# Mutating a minibinder against an MTH1187 family protein

The surface covered by this binder consisted of an exposed β-strand edge, a neighbouring helix and the loops at either end of the strand. The target was an MTH1187 family thiamine-binding protein from Ruania, and the 71-residue binder laid one strand along that edge and one helix beside it.

Target sequence: MLLAFSIAPLGAGESVTDAVADAVAIVRESGLPYRLDSMFTTVEGDWEEVFAVVRRASDVLTARGHRVSLVMKADIRAGRTGELTGKVTRVQDELDRREGEH

Starting binder: GEEEAAAVPAKWLEFLDKVRERAQRIADADDFDVTLEIEVVIEPDGGISARATISLENEDGEIVEFTLDIN

In silico complex, binder last:
């Protein structure tokens, strides 16, 4: 599965960067394929792997005493891997085909 | 105590288990693409408010949608 999530402490002010860095460290330590973007972190794995990472990331923030906001979107397709880059590549290839058609 | 601490992790697990069970039951029945949209607010005391939207799309573009909430 592919899961994009945004995690932030609510009302934290200047401590947001430290909290987000702690959460991203959990993602990096998981060893799962991931991508860090400005608004979302995307992780690829099975259900147990992905949500274990998300839960650990949220636990780090609540252990700091934060009120935590999570926004998540997941795409689940049986038997698919390499979707982290493959979805983007397929769209780019289709756009390239269209340009070759006029 | 310990009972209250265990209750917080249990709510998270229970919510995710409900979401998975709903999505997996439908995915096993047919070849659907499954999309989850999940919003969670976790309070400093461990209270959880969550909403999941489960969208299933078949090859014909027909969509079935379910919503699960906890407070």

All structures and binding outcomes here came from computation, and none was measured. Each variant was made from, and compared with, the working design, meaning the best one so far. Residues numbered below 47 belong to the binder unless marked otherwise, and the rest belong to the target.

## Isoleucine in place of Leu16, alanine in place of Val19

Predicted binding was essentially unchanged, and the starting binder remained the working design. On the binder's helix, Ile16 kept leucine's contact with target Phe51 and added Trp47, while Ala19 gave up a faint touch on Trp47. The binder also shifted, losing the salt bridge from Asp33 to target Arg77, so gains and losses may have cancelled.

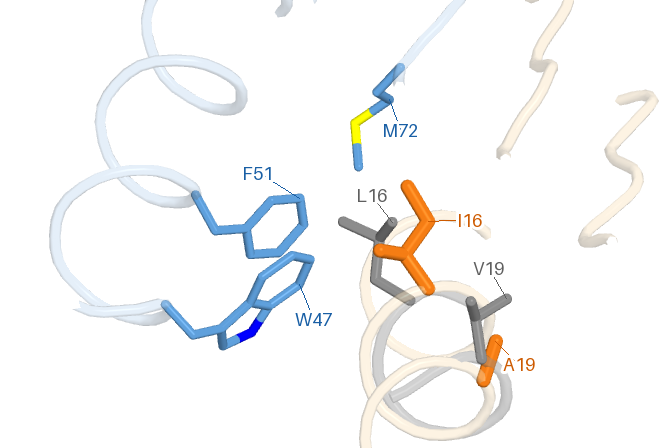
Ile16 and Ala19 near target Trp47, Phe51 and Met72, with the old binder laid onto the new pose (old side chains gray, new ones orange, target residues blue). Here and below, any dashes link polar atoms that lie close in one sampled model; the text goes by what most predictions agree on, which may be fewer bonds.

## Arginine in place of Leu36, glutamine in place of Glu39

This pair was predicted to impair binding severely, and no reliable binding geometry emerged. In the binder's strand, Leu36 had rested against target Trp47, Ala74 and Ile76, whereas Glu39 only grazed Leu70. Putting a charge into that hydrophobic patch was the likelier cause.

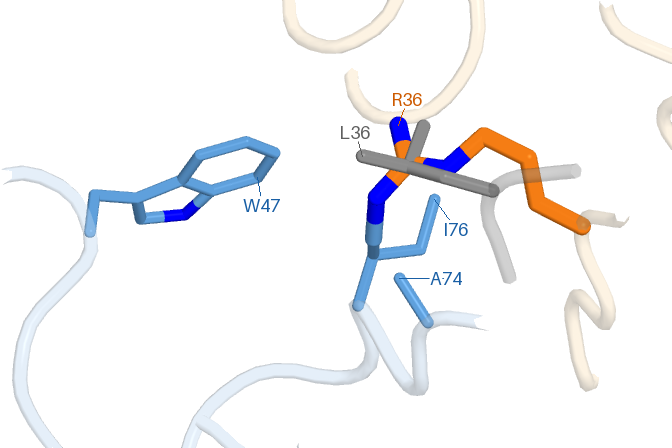
Arginine in place of Leu36, with target Trp47, Ala74 and Ile76.

## Tyrosine in place of Glu37, isoleucine in place of Glu39, glutamine in place of Val40

The variant underperformed badly in silico. Tyr37 hydrogen-bonded to target Lys73, Ile39 reached Val71, and Gln40 kept its backbone bond and side-chain contact with Leu70. These contacts did not explain the drop, although a polar amide may have been costly beside the leucine.

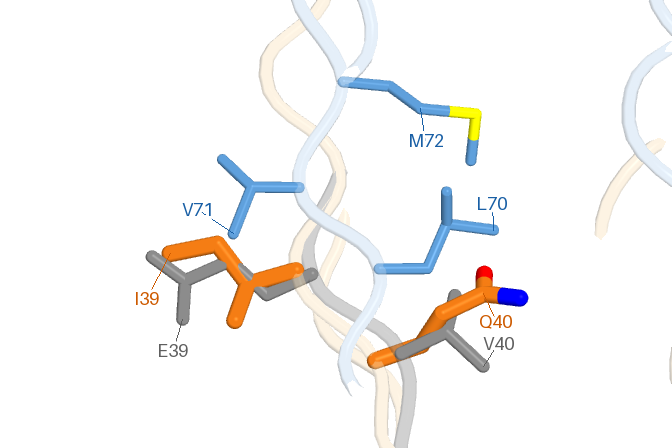
Gln40 and Ile39, with target Leu70, Val71 and Met72.

## Asparagine in place of Leu13, isoleucine in place of Val40

Predicted binding improved, and this variant became the working design. Asn13, on the helix, lost leucine's contact with target Arg55. Ile40, one carbon larger than valine, still met Leu70 and now reached Met72. Fuller hydrophobic packing was a plausible reason, though the two mutations were not separated.

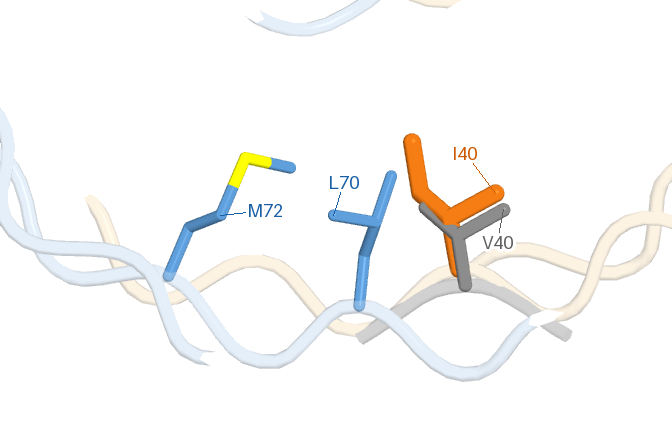
Isoleucine in place of Val40, with target Leu70 and Met72.

## Leucine in place of Pro9, isoleucine in place of Val41

The variant performed about as well as the working design in silico and was not kept. Leu9 turned a marginal helix contact with target Arg55 into a steady one. Ile41 stayed against Arg67 but exchanged target Leu10 for Ser69.

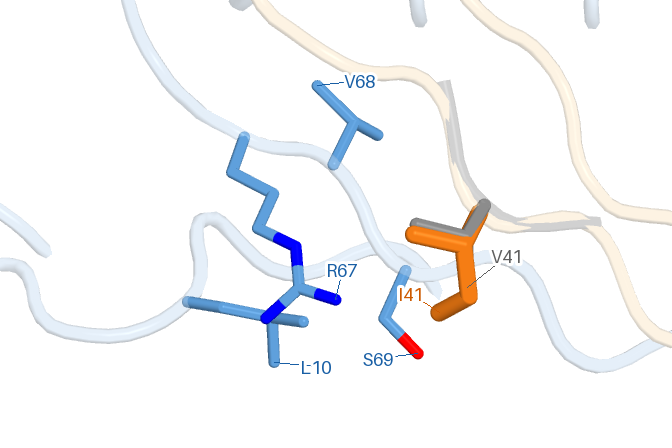
Isoleucine in place of Val41, with target Leu10, Arg67, Val68 and Ser69.

## Leucine in place of Pro9, lysine in place of Leu16, threonine in place of Ile38

These mutations were predicted to impair binding. Leu9 again met target Arg55, and Lys16 formed a salt bridge with Glu48 while still touching Phe51. Thr38 kept Met72 but lost Phe51, and nearby Leu36 lost Trp47. Two polar groups around these aromatic rings probably cost more than the salt bridge returned.

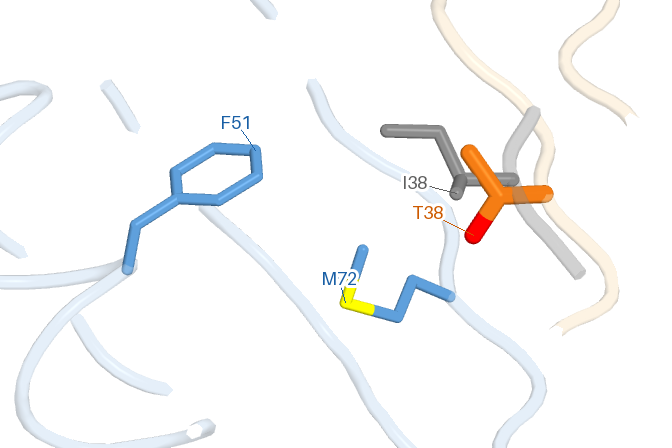
Threonine in place of Ile38, with target Phe51 and Met72.

## Leucine in place of Arg20, isoleucine in place of Thr35, methionine in place of Leu36

This combination was predicted to bind worse. Leu20 stayed on target Trp47 but could not reproduce arginine's salt bridge to Glu48. Ile35 moved from Lys73 to the acidic Asp75, and Met36 packed only against Ile76, leaving Trp47 and Ala74. Any of these could have contributed.

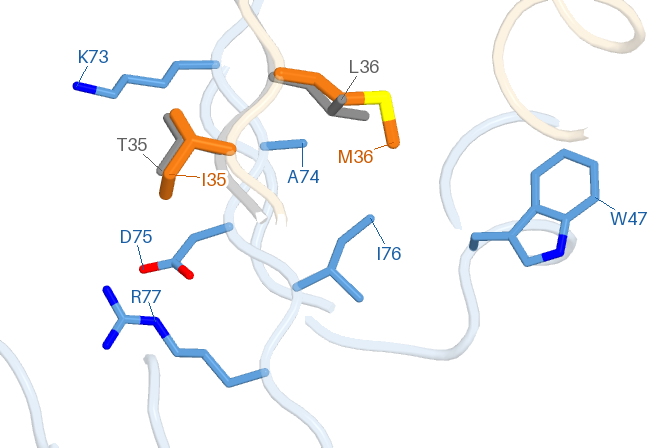
Met36 and Ile35, with target Trp47 and the stretch from Lys73 to Arg77.

## Leucine in place of Pro9, aspartate in place of Glu37, isoleucine in place of Val41

Predicted binding stayed about level, so the working design stood. Leu9 and Ile41 repeated their earlier contacts, and Asp37 formed a salt bridge with target Lys73, which glutamate had only brushed. Exposed ion pairs compete with water, perhaps explaining the lack of benefit.

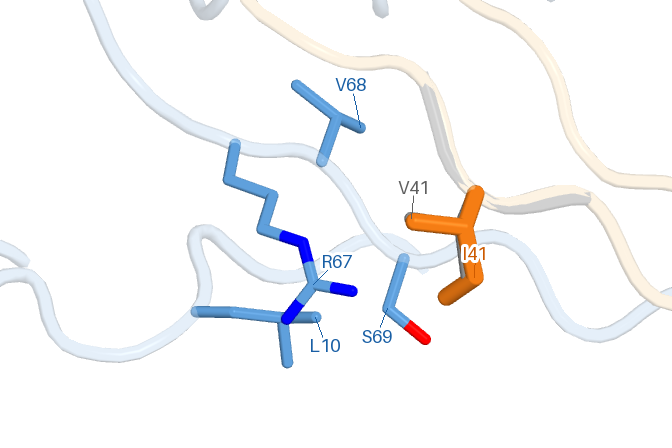
Isoleucine in place of Val41, beside target Leu10, Arg67, Val68 and Ser69.

## Valine in place of Leu36, methionine in place of Ile40, phenylalanine in place of Ile42

The variant underperformed in silico. Met40 preserved isoleucine's contacts, and Phe42 spread from target Thr62 onto Ser58, Val68 and Leu70. The shorter Val36, however, kept only its backbone bond to Ala74. Vacating the patch around Trp47 may have outweighed anything the new ring offered.

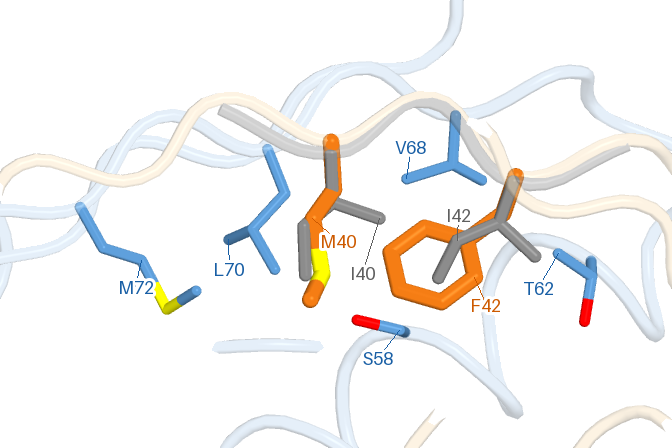
Phe42 and Met40, with target Ser58, Thr62, Val68, Leu70 and Met72.

## Asparagine in place of Phe32, tyrosine in place of Leu36

Predicted binding was reduced. Asn32, in the loop before the binder's strand, lost a light contact with target Ile76. Tyr36 retained Ala74 and Ile76 but not Trp47, and Val34 came away from Ile76, suggesting that the rigid ring fitted poorly.

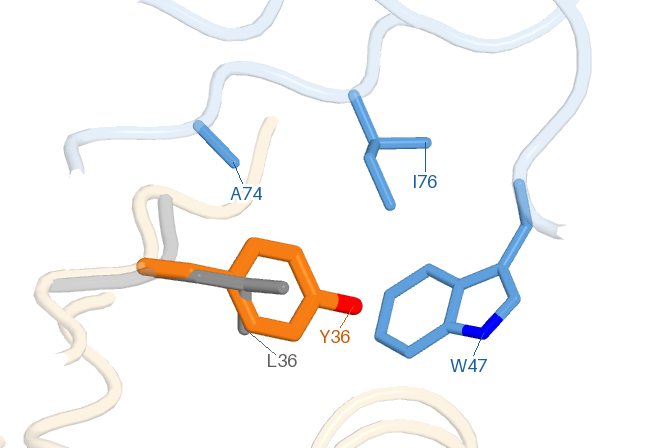
Tyrosine in place of Leu36, with target Trp47, Ala74 and Ile76.

## Glycine in place of Val34, methionine in place of Leu36, valine in place of Ile38

This variant outperformed the working design in silico and replaced it. Gly34 kept the backbone bond to target Ile76, while Phe32 took over the packing there and Asp33 hydrogen-bonded to the backbone of Ala78. Val38 held Met72 but released Phe51, which Met36 now touched along with Trp47 and Ala74. Removing the side chain at 34 may have let the loop settle closer.

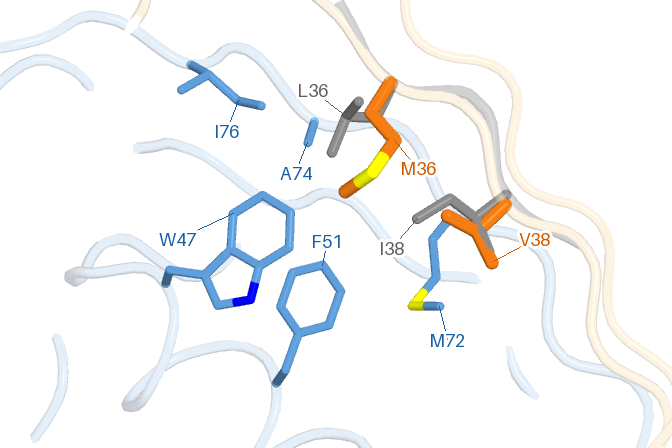
Met36 and Val38, with target Trp47, Phe51, Met72, Ala74 and Ile76.

## Leucine in place of Asp31, lysine in place of Phe32, aspartate in place of Glu43

The variant was predicted to bind far worse. Leu31 reached target Ile76, but Lys32 scarcely touched it, and Ile40 lost Met72. At the strand's far end, Asp43 kept the salt bridge to Arg67 without glutamate's packing. Replacing the loop's aromatic ring with a charge was a plausible cause.

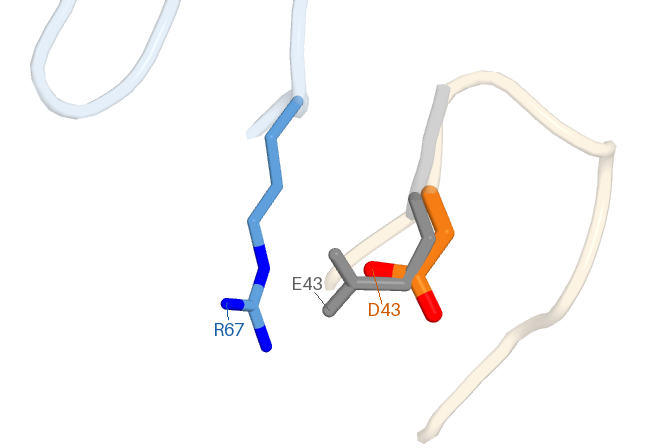
Aspartate in place of Glu43, with target Arg67.

## Leucine in place of Met36, aspartate in place of Glu37, aspartate in place of Glu43

Predicted binding hardly changed, and the mutations were not carried forward. Leu36 matched methionine's contacts, and the aspartates kept the salt bridges to target Lys73 and Arg67 with less packing. This suggested that methionine was not essential to the earlier gain, and that the loop mutations drove the preceding loss.

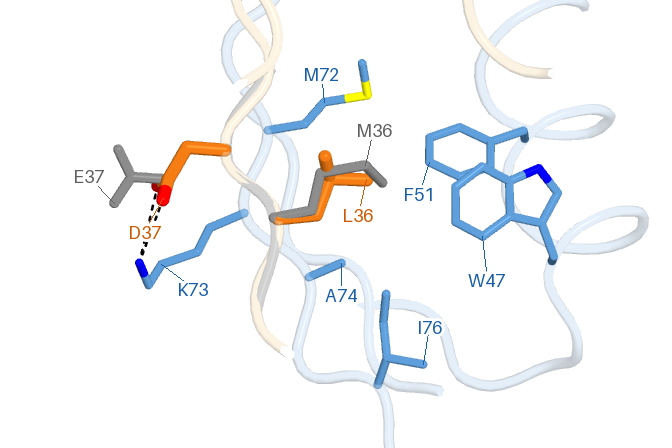
Leu36 and Asp37, with target Trp47, Phe51, Met72, Lys73, Ala74 and Ile76.

## Leucine in place of Ile26, valine in place of Gly34, valine in place of Ile40

Predicted binding was sharply reduced. Helix position 26 had no lasting target contact with either residue. Val34 regained target Ile76 as Phe32 lost it, and Val40 no longer reached Met72. Both reversions undid contacts that had accompanied earlier gains.

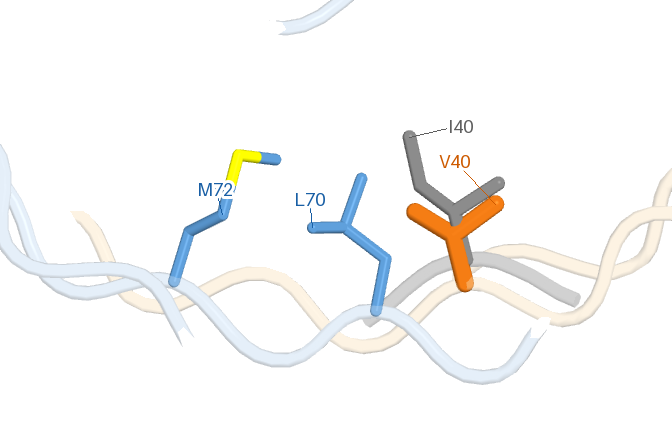
Valine in place of Ile40, with target Leu70 and Met72.

## Tyrosine in place of Leu16, glutamate in place of Asp33, isoleucine in place of Thr35

These mutations were predicted to weaken binding. Tyr16 added target Trp47 to its Phe51 contact, and Glu33 gained a salt bridge with Arg77 but lost the bond to Ala78. Ile35 again lay against Asp75, an unpromising partner for a hydrophobic group, and Ile40 lost Met72. No single cause stood out.

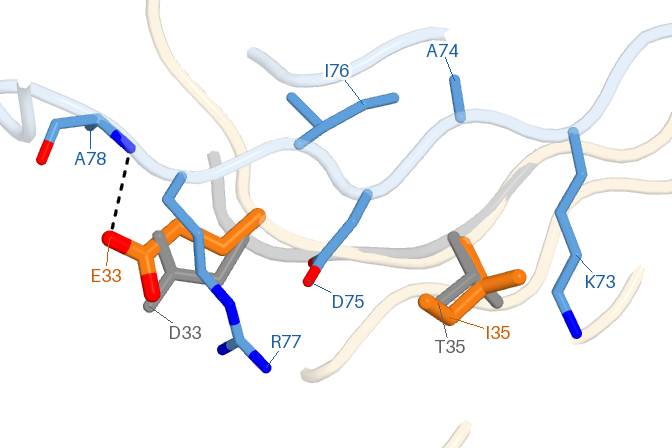
Glu33 and Ile35, with the target stretch from Lys73 to Ala78.

## Glutamine in place of Ala27, valine in place of Gly34

This pair was predicted to impair binding greatly. Gln27, on the helix, only skimmed target Ile76, Arg77 and Ala78. Val34 again took Phe32's place on Ile76, and Asp33 lost its bond to Ala78. Two large losses sharing Val34 pointed toward glycine, although that reversion was never tested alone.

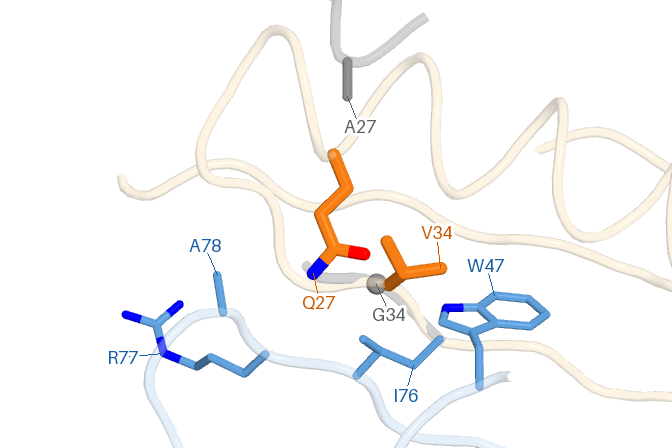
Val34 and Gln27, with target Trp47, Ile76, Arg77 and Ala78.

## The final design

The best design carried Asn13, Gly34, Met36, Val38 and Ile40. It was predicted to bind better than the start, with a confidently modelled interface in which Asn13 hydrogen-bonded to target Arg55.

Final binder: GEEEAAAVPAKWNEFLDKVRERAQRIADADDFDGTMEVEIVIEPDGGISARATISLENEDGEIVEFTLDIN

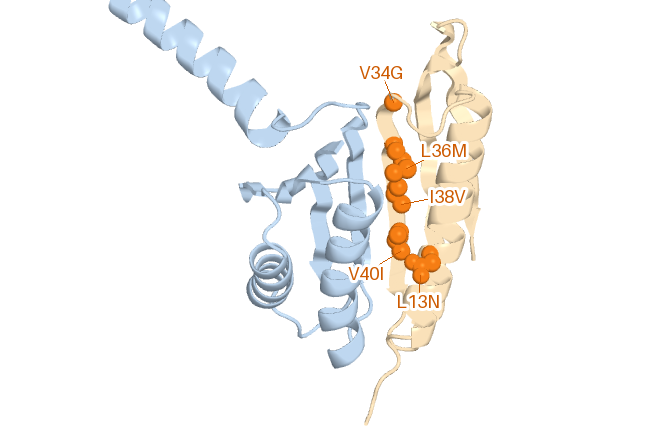
The final complex, with the target pale blue, the binder pale orange and side chains that differ from the start as orange spheres.

## What this target wants from a binder

The predictions favored a strand whose even positions from 34 to 42 paired with the target's backbone from Ile76 to Val68. Along it, they favored leucine or methionine at 36 for Trp47, Phe51 and Ala74, a small hydrophobic residue at 38 for Met72, and isoleucine at 40 for Leu70 and Met72. Glycine at 34 went with Phe32 covering Ile76.

On the helix, the best model placed a hydrophobic residue at 16 against Phe51 and paired Arg20 with Glu48. Either acidic residue served at 37 and 43, facing Lys73 and Arg67.

The predictions disfavored variants with polar or charged residues at 16, 32, 38 or 40, with arginine, valine or tyrosine at 36, with isoleucine at 35, or with valine restored at 34. Because every mutation came with others, these preferences remain inferences.